# Nanobody mutations at a helical surface of XerC

A lone cysteine lies among leucines, aromatic rings and charged side chains on a mostly helical surface of the target, the core-binding domain of the tyrosine recombinase XerC from Chlamydia pneumoniae.

Target sequence: MIASIYSFLDYLKMVKSASPHTLRNYCLDLNGLKIFLEERGNLAPSSPLQLATEKRKVSELPFSLFTKEHVRMYIAKLIENGKAKRTIKRCLSSIKSFAHYCV

Starting nanobody: QGQLVESGGGLVQPGGSLRLSCADAGSSSWVLFTAWYRQAPGKERELVARINSYGGTNYADFVKGRFTISRDNAKSTLYLQMNSLKPEDTAMYYCARREFVGLRVRYYWGQGTRVTVSA

In silico complex, binder last:
Amino acid sequence: MIASIYSFLDYLKMVKSASPHTLRNYCLDLNGLKIFLEERGNLAPSSPLQLATEKRKVSELPFSLFTKEHVRMYIAKLIENGKAKRTIKRCLSSIKSFAHYCV
Amino acid sequence: QGQLVESGGGLVQPGGSLRLSCADAGSSSWVLFTAWYRQAPGKERELVARINSYGGTNYADFVKGRFTISRDNAKSTLYLQMNSLKPEDTAMYYCARREFVGLRVRYYWGQGTRVTVSA
Repeated sequence: MIASIYSFLDYLKMVKSASPHTLRNYCLDLNGLKIFLEERGNLAPSSPLQLATEKRKVSELPFSLFTKEHVRMYIAKLIENGKAKRTIKRCLSSIKSFAHYCV
Repeated sequence: QGQLVESGGGLVQPGGSLRLSCADAGSSSWVLFTAWYRQAPGKERELVARINSYGGTNYADFVKGRFTISRDNAKSTLYLQMNSLKPEDTAMYYCARREFVGLRVRYYWGQGTRVTVSA
């Protein structure tokens, strides 16, 4: 899964000409999902997602953890922790765009 | 955010047991896991055991079934039961809490409790 996130971020940069600000937001939003899935799967914490190619580390995060149910649980957890509606909407939009890229 | 306070360290003979406690006043933030770390003199701090908010546990390989992490949510207390202690277990033991704060990860640390295993 992590390698696919990096492929998606590079696609946004090189094909869609996304701004540095947009790339930071995608990276931040997908890193939050990554951390949730790691804990849900009882996996060891791994390196945070990095935009800088030379700082990137690819860890094992099984795509089997990336389910509609787990995404709904992540969004519910953001709501429970009082995240702003704008932040939740942006996170969900980033996740949906990544999921669409993977199909 | 609550303070983390460790207790239960001390001097013990090889083969002995200790139970470490961590009083955790709790957090209003999203807690990912709570854990025990240790640091021997001249070495880096290393994970001993962790327990996540879903009850999933992980142990370092050197534990080999000798230690058990547990949490009492009613008392807001994290425990480490340490059995079959060895001289190489001599270290400062730290309680830690890993949280989400504003979509960022934060670690909170106690001051530590000393464990000495010697004849």

However plausible, the structures and binding effects described here were computed, not measured. Each candidate carried one mutation and was compared with the template, the best design up to that point. Residues are numbered sequentially along each chain, without an antibody numbering scheme.

## Leucine 32 to aspartate

This CDR1 mutation was predicted to be deleterious. It exchanged a hydrophobic side chain for a charged one, but neither the starting nanobody nor the candidate could be placed reliably on the target, so no contact explained the result.

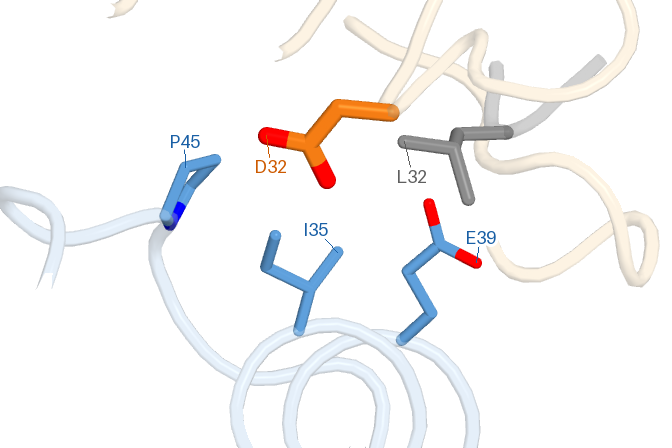
Leucine 32 to aspartate, with the old side chain in gray, the new one in orange, and target Ile35, Glu39 and Pro45 in blue. These views use one predicted model apiece and draw its polar contacts as dashes; the description keeps to bonds found in a majority of the models.

## Serine 29 to glutamate

Glutamate at this CDR1 position brought a predicted loss. A small hydroxyl side chain became a longer, acidic one, and the binding geometry remained uncertain.

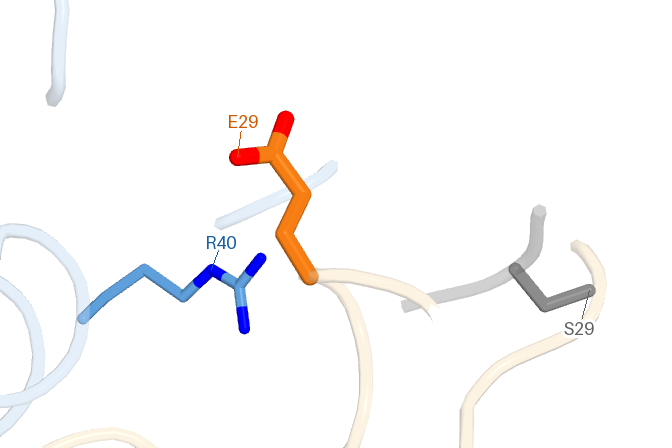
Serine 29 to glutamate beside target Arg40, with the old binder superimposed on the new pose.

## Arginine 98 to leucine

Removing this positive charge from CDR3 was expected to reduce affinity. Without a dependable model of either complex, the cause could not be traced.

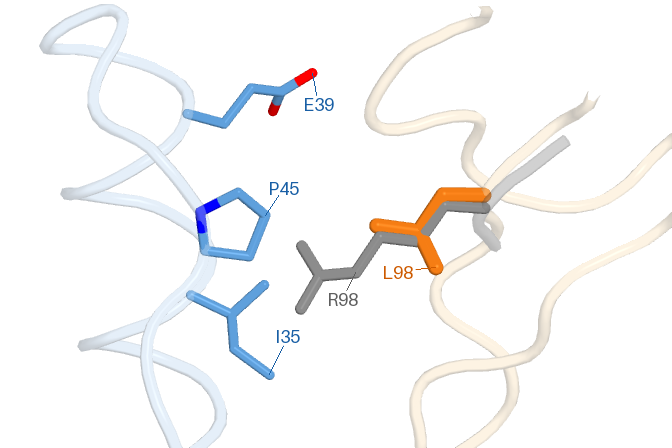
Arginine 98 to leucine, with target Ile35, Glu39 and Pro45.

## Tyrosine 54 to proline

Proline in CDR2 was predicted to destabilize the complex. It removed an aromatic ring and restricted the backbone, although the placement was too doubtful to show whether either mattered.

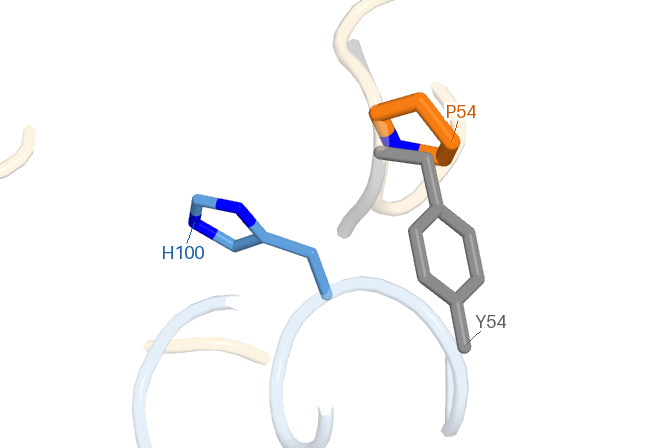
Tyrosine 54 to proline beside target His100, with the old binder superimposed on the new pose.

## Valine 105 to isoleucine

This conservative CDR3 mutation gave a predicted loss. The side chain grew by one carbon, and the nanobody still had no well-defined position on the target.

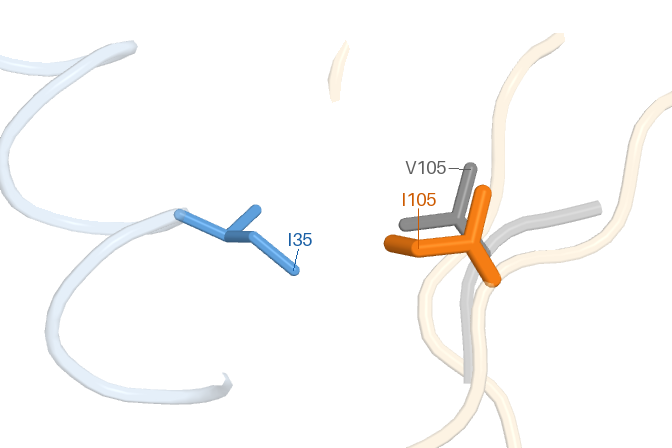
Valine 105 to isoleucine, with target Ile35.

## Phenylalanine 33 to leucine

Leucine here in CDR1 was predicted to be deleterious. It preserved hydrophobic character while giving up the flat ring, but no trustworthy contacts were available for comparison.

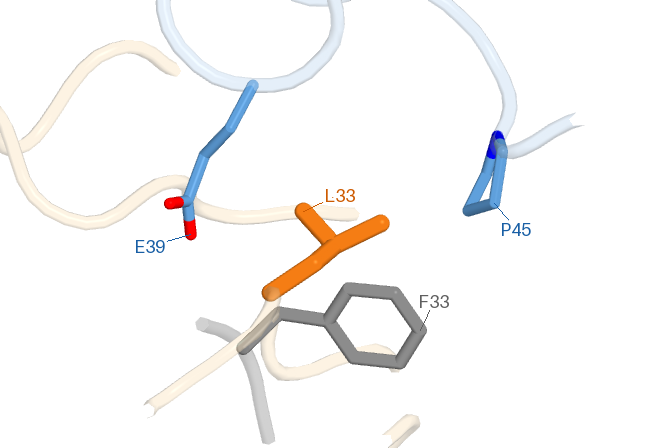
Phenylalanine 33 to leucine, with target Glu39 and Pro45.

## Arginine 98 to phenylalanine

Like leucine before it, phenylalanine was expected to reduce affinity. Both hydrophobic replacements lacked arginine's charge, which may have been the common cause, though the geometry was again unresolved. The starting nanobody remained the template.

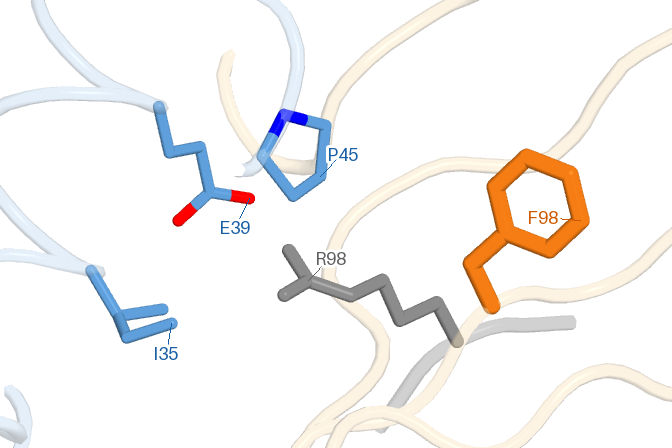
Arginine 98 to phenylalanine, with target Ile35, Glu39 and Pro45.

## Leucine 103 to phenylalanine

This CDR3 mutation produced a large predicted gain, and the candidate became the template. The nanobody now adopted a well-defined pose. Its Phe103 packed against target Leu28, Gly32, Leu78, Thr87 and Cys91, while its backbone formed a hydrogen bond with target Asn31.

A glycine in a helix can leave a hollow among larger neighbors. The broad ring plausibly filled the largely nonpolar space beside target Gly32 more completely than leucine could.

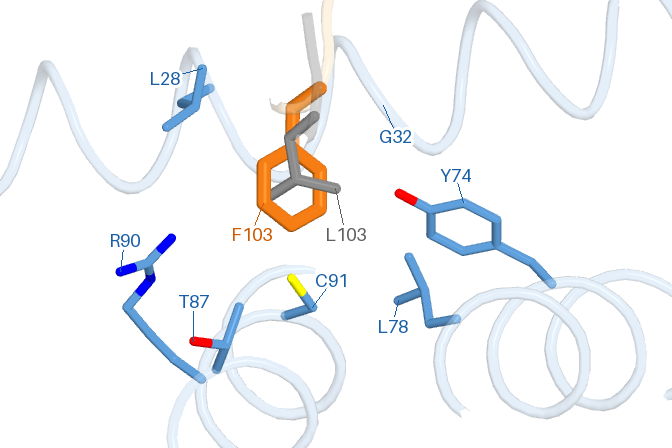
Leucine 103 to phenylalanine among target Leu28, Gly32, Tyr74, Leu78, Thr87, Arg90 and Cys91.

## Tyrosine 54 to glutamine

Glutamine was predicted to destabilize the complex severely. In the template, Tyr54 lay against target Glu39 and Arg40, whereas the candidate could no longer be placed with confidence. Charged side chains have aliphatic stems on which a ring can rest, and a flexible amide probably made a poor substitute. The earlier result with proline was consistent with a need for that ring.

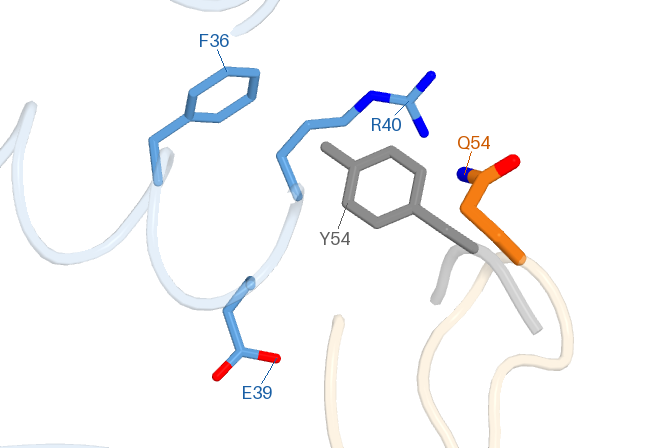
Tyrosine 54 to glutamine near target Phe36, Glu39 and Arg40, with the candidate superimposed on the template's pose.

## Arginine 104 to glycine

Removing this CDR3 side chain was predicted to be beneficial, and the mutation was carried forward. Arginine had only grazed target Leu28, Asn31 and Ile35, and glycine stayed in light contact with Asn31 and Ile35. Elsewhere, binder Phe100 gained packing against target Tyr74, while binder Arg50 lost its hydrogen bond to the backbone of target Leu43. Glycine may have let the loop settle more closely, at the price of a side chain that contributed little.

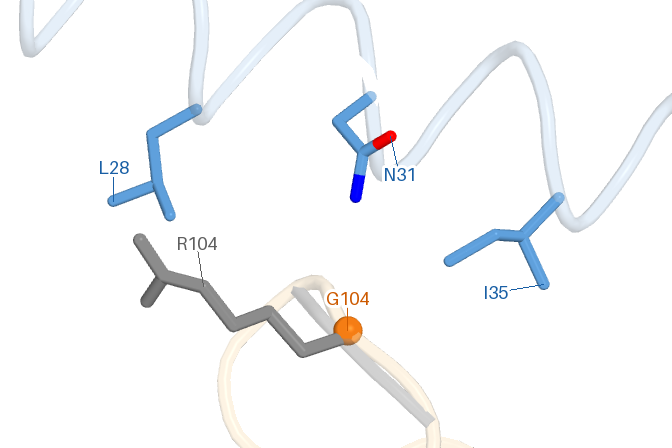
Arginine 104 to glycine, with target Leu28, Asn31 and Ile35.

## Phenylalanine 33 to tyrosine

Adding a hydroxyl to this ring led to a predicted loss. Either residue packed against target Pro45, and binder Arg50 even regained its hydrogen bond to the target's Leu43 backbone, so the contacts did not account for the outcome. Taken with the leucine candidate, it suggested a preference for an unsubstituted aromatic ring.

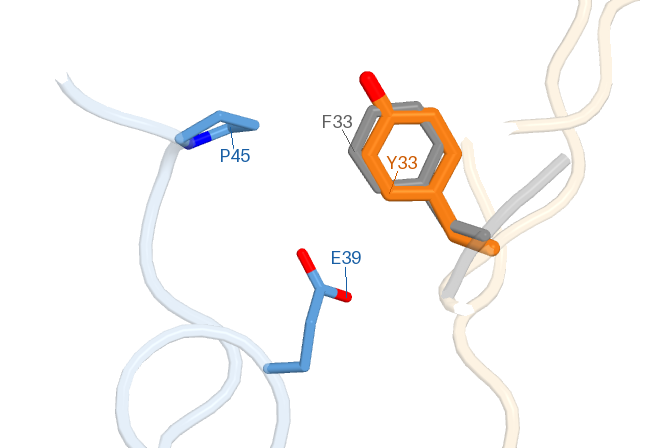
Phenylalanine 33 to tyrosine, with target Glu39 and Pro45.

## Tyrosine 54 to glutamine, alongside Gly104

Repeated on the newer template, this mutation was again predicted to be strongly deleterious. Tyrosine's packing on target Glu39 and Arg40 gave way to an uncertain pose. The change in CDR3 had apparently not relieved the dependence on this CDR2 ring.

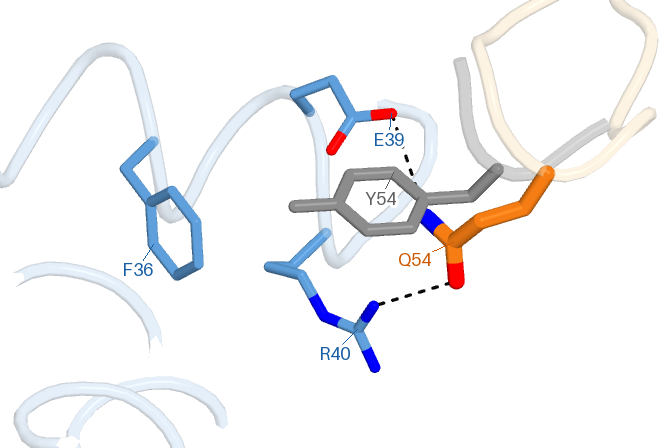
Tyrosine 54 to glutamine, with target Phe36, Glu39 and Arg40.

## Glycine 56 to leucine

Leucine at this CDR2 position was expected to enhance affinity, and the candidate became the template. Glycine had scarcely reached Asn42 in a target loop, whereas leucine packed against it. Binder Asn52 lost its hydrogen bond to the same asparagine. The added packing seemed to outweigh that bond, perhaps because hydrogen bonds at a protein surface compete with water.

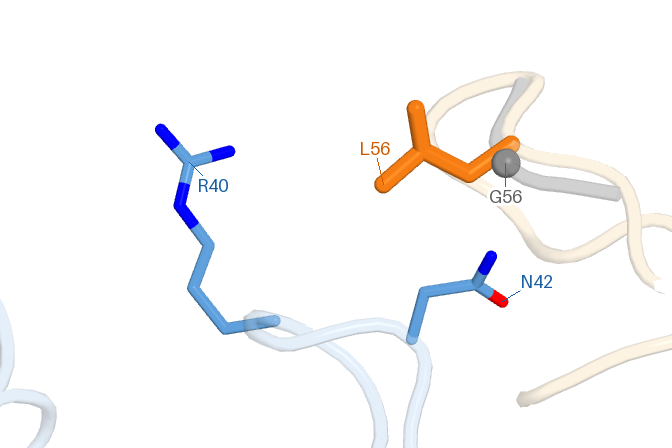
Glycine 56 to leucine, with target Arg40 and Asn42.

## Glycine 104 to isoleucine

A large predicted loss followed this mutation. Glycine had brushed target Asn31 and Ile35, but isoleucine made no consistent contact. Binder Ser29 lost its hydrogen bond to target Asn81, binder Trp30 exchanged packing on target Leu78 for Phe36, and binder Phe100 lost its packing on target Tyr74.

The branched side chain may have altered the conformation of CDR3 and shifted CDR1 with it. Since glycine also outranked arginine, smallness or backbone freedom appeared to be what this position needed.

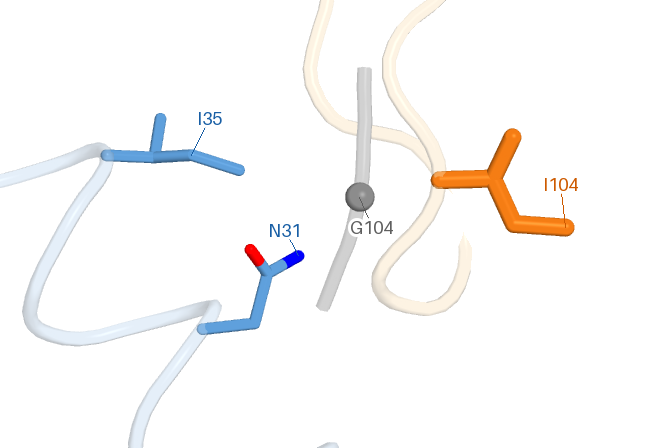
Glycine 104 to isoleucine, with target Asn31 and Ile35.

## Phenylalanine 103 to leucine

Restoring leucine was expected to reduce affinity. It kept the packing on target Leu28 and Cys91 and the backbone hydrogen bond to Asn31, but gave up the ring's packing on Gly32, Leu78 and Thr87. Unlike the starting nanobody, this candidate held a defined pose, which supported the inference that leucine occupied the same hollow but filled it only partly.

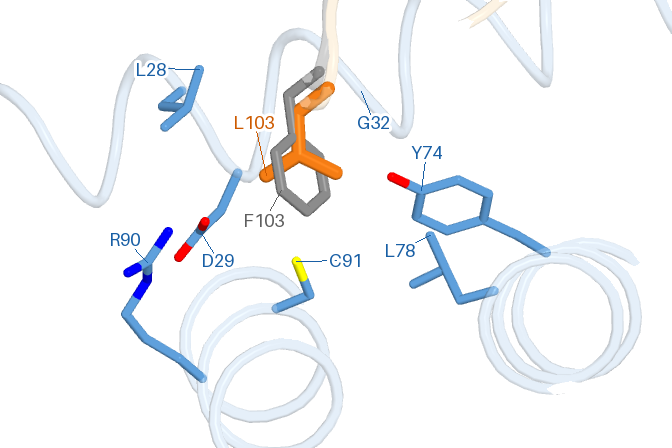
Phenylalanine 103 to leucine among target Leu28, Asp29, Gly32, Tyr74, Leu78, Arg90 and Cys91.

## Phenylalanine 100 to valine

Valine in this part of CDR3 was predicted to destabilize the complex. Phenylalanine had rested on target Gly32, Ile35 and Tyr74, while valine merely skimmed Ile35. Binder Phe103 also lost its packing on target Gly32 and Leu78, and a new hydrogen bond from the backbone of binder Gly102 to target Lys83 did not compensate. Phe100 therefore seemed both to cover the target and to help seat Phe103.

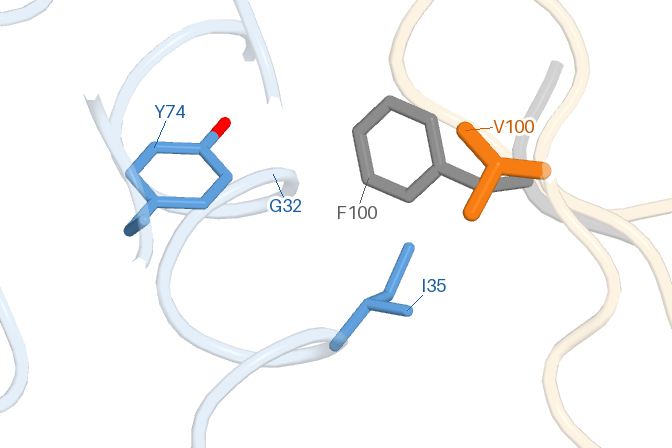
Phenylalanine 100 to valine, with target Gly32, Ile35 and Tyr74.

## The design with Leu56, Phe103 and Gly104

The best design combined leucine 103 to phenylalanine, arginine 104 to glycine and glycine 56 to leucine. It showed a large predicted gain over the start and a confidently modelled interface.

Final sequence: QGQLVESGGGLVQPGGSLRLSCADAGSSSWVLFTAWYRQAPGKERELVARINSYGLTNYADFVKGRFTISRDNAKSTLYLQMNSLKPEDTAMYYCARREFVGFGVRYYWGQGTRVTVSA

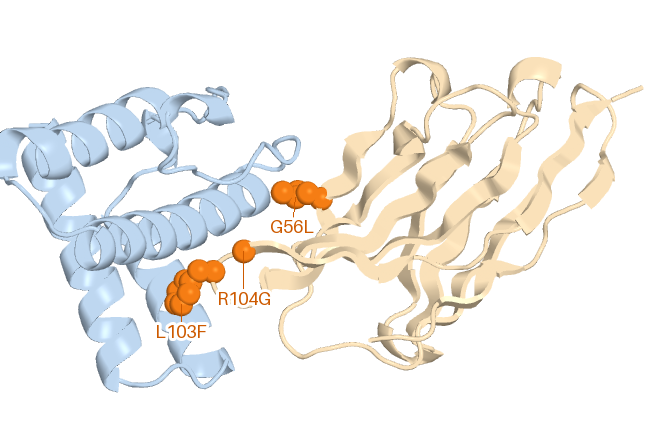
The whole final complex, with the target in pale blue, the binder in pale orange and the side chains that differ from the start as orange spheres.

## What the predictions favored

The predictions favored aromatic rings in CDR3 against the target's nonpolar helical surface, with Phe103 reaching Leu28, Leu78 and Cys91, and Phe100 covering Gly32, Ile35 and Tyr74. Glycine was the preferred neighbor at binder position 104. Toward the target's loop, they favored Tyr54 against Glu39 and Arg40, Leu56 against Asn42, and Phe33 against Pro45.

In the final model, binder Arg98 formed a salt bridge with target Glu39, binder Leu32 packed on Ile35 and Glu39, and binder Val105 on Ile35. This suggested a need for positive charge at 98 and suitably sized nonpolar side chains at 32 and 105. The small, polar Ser29 of the binder hydrogen-bonded to target Asn81. Packing by binder Trp30 and hydrogen bonds from Arg50, Asn52 and the Thr57 backbone completed the interface, though no mutation tested them.

The predictions disfavored replacing the binder's rings with smaller side chains, introducing acids at 29 or 32, removing the charge at 98, and placing bulk at 104. Even modest additions, a hydroxyl at 33 or a carbon at 105, were expected to reduce affinity.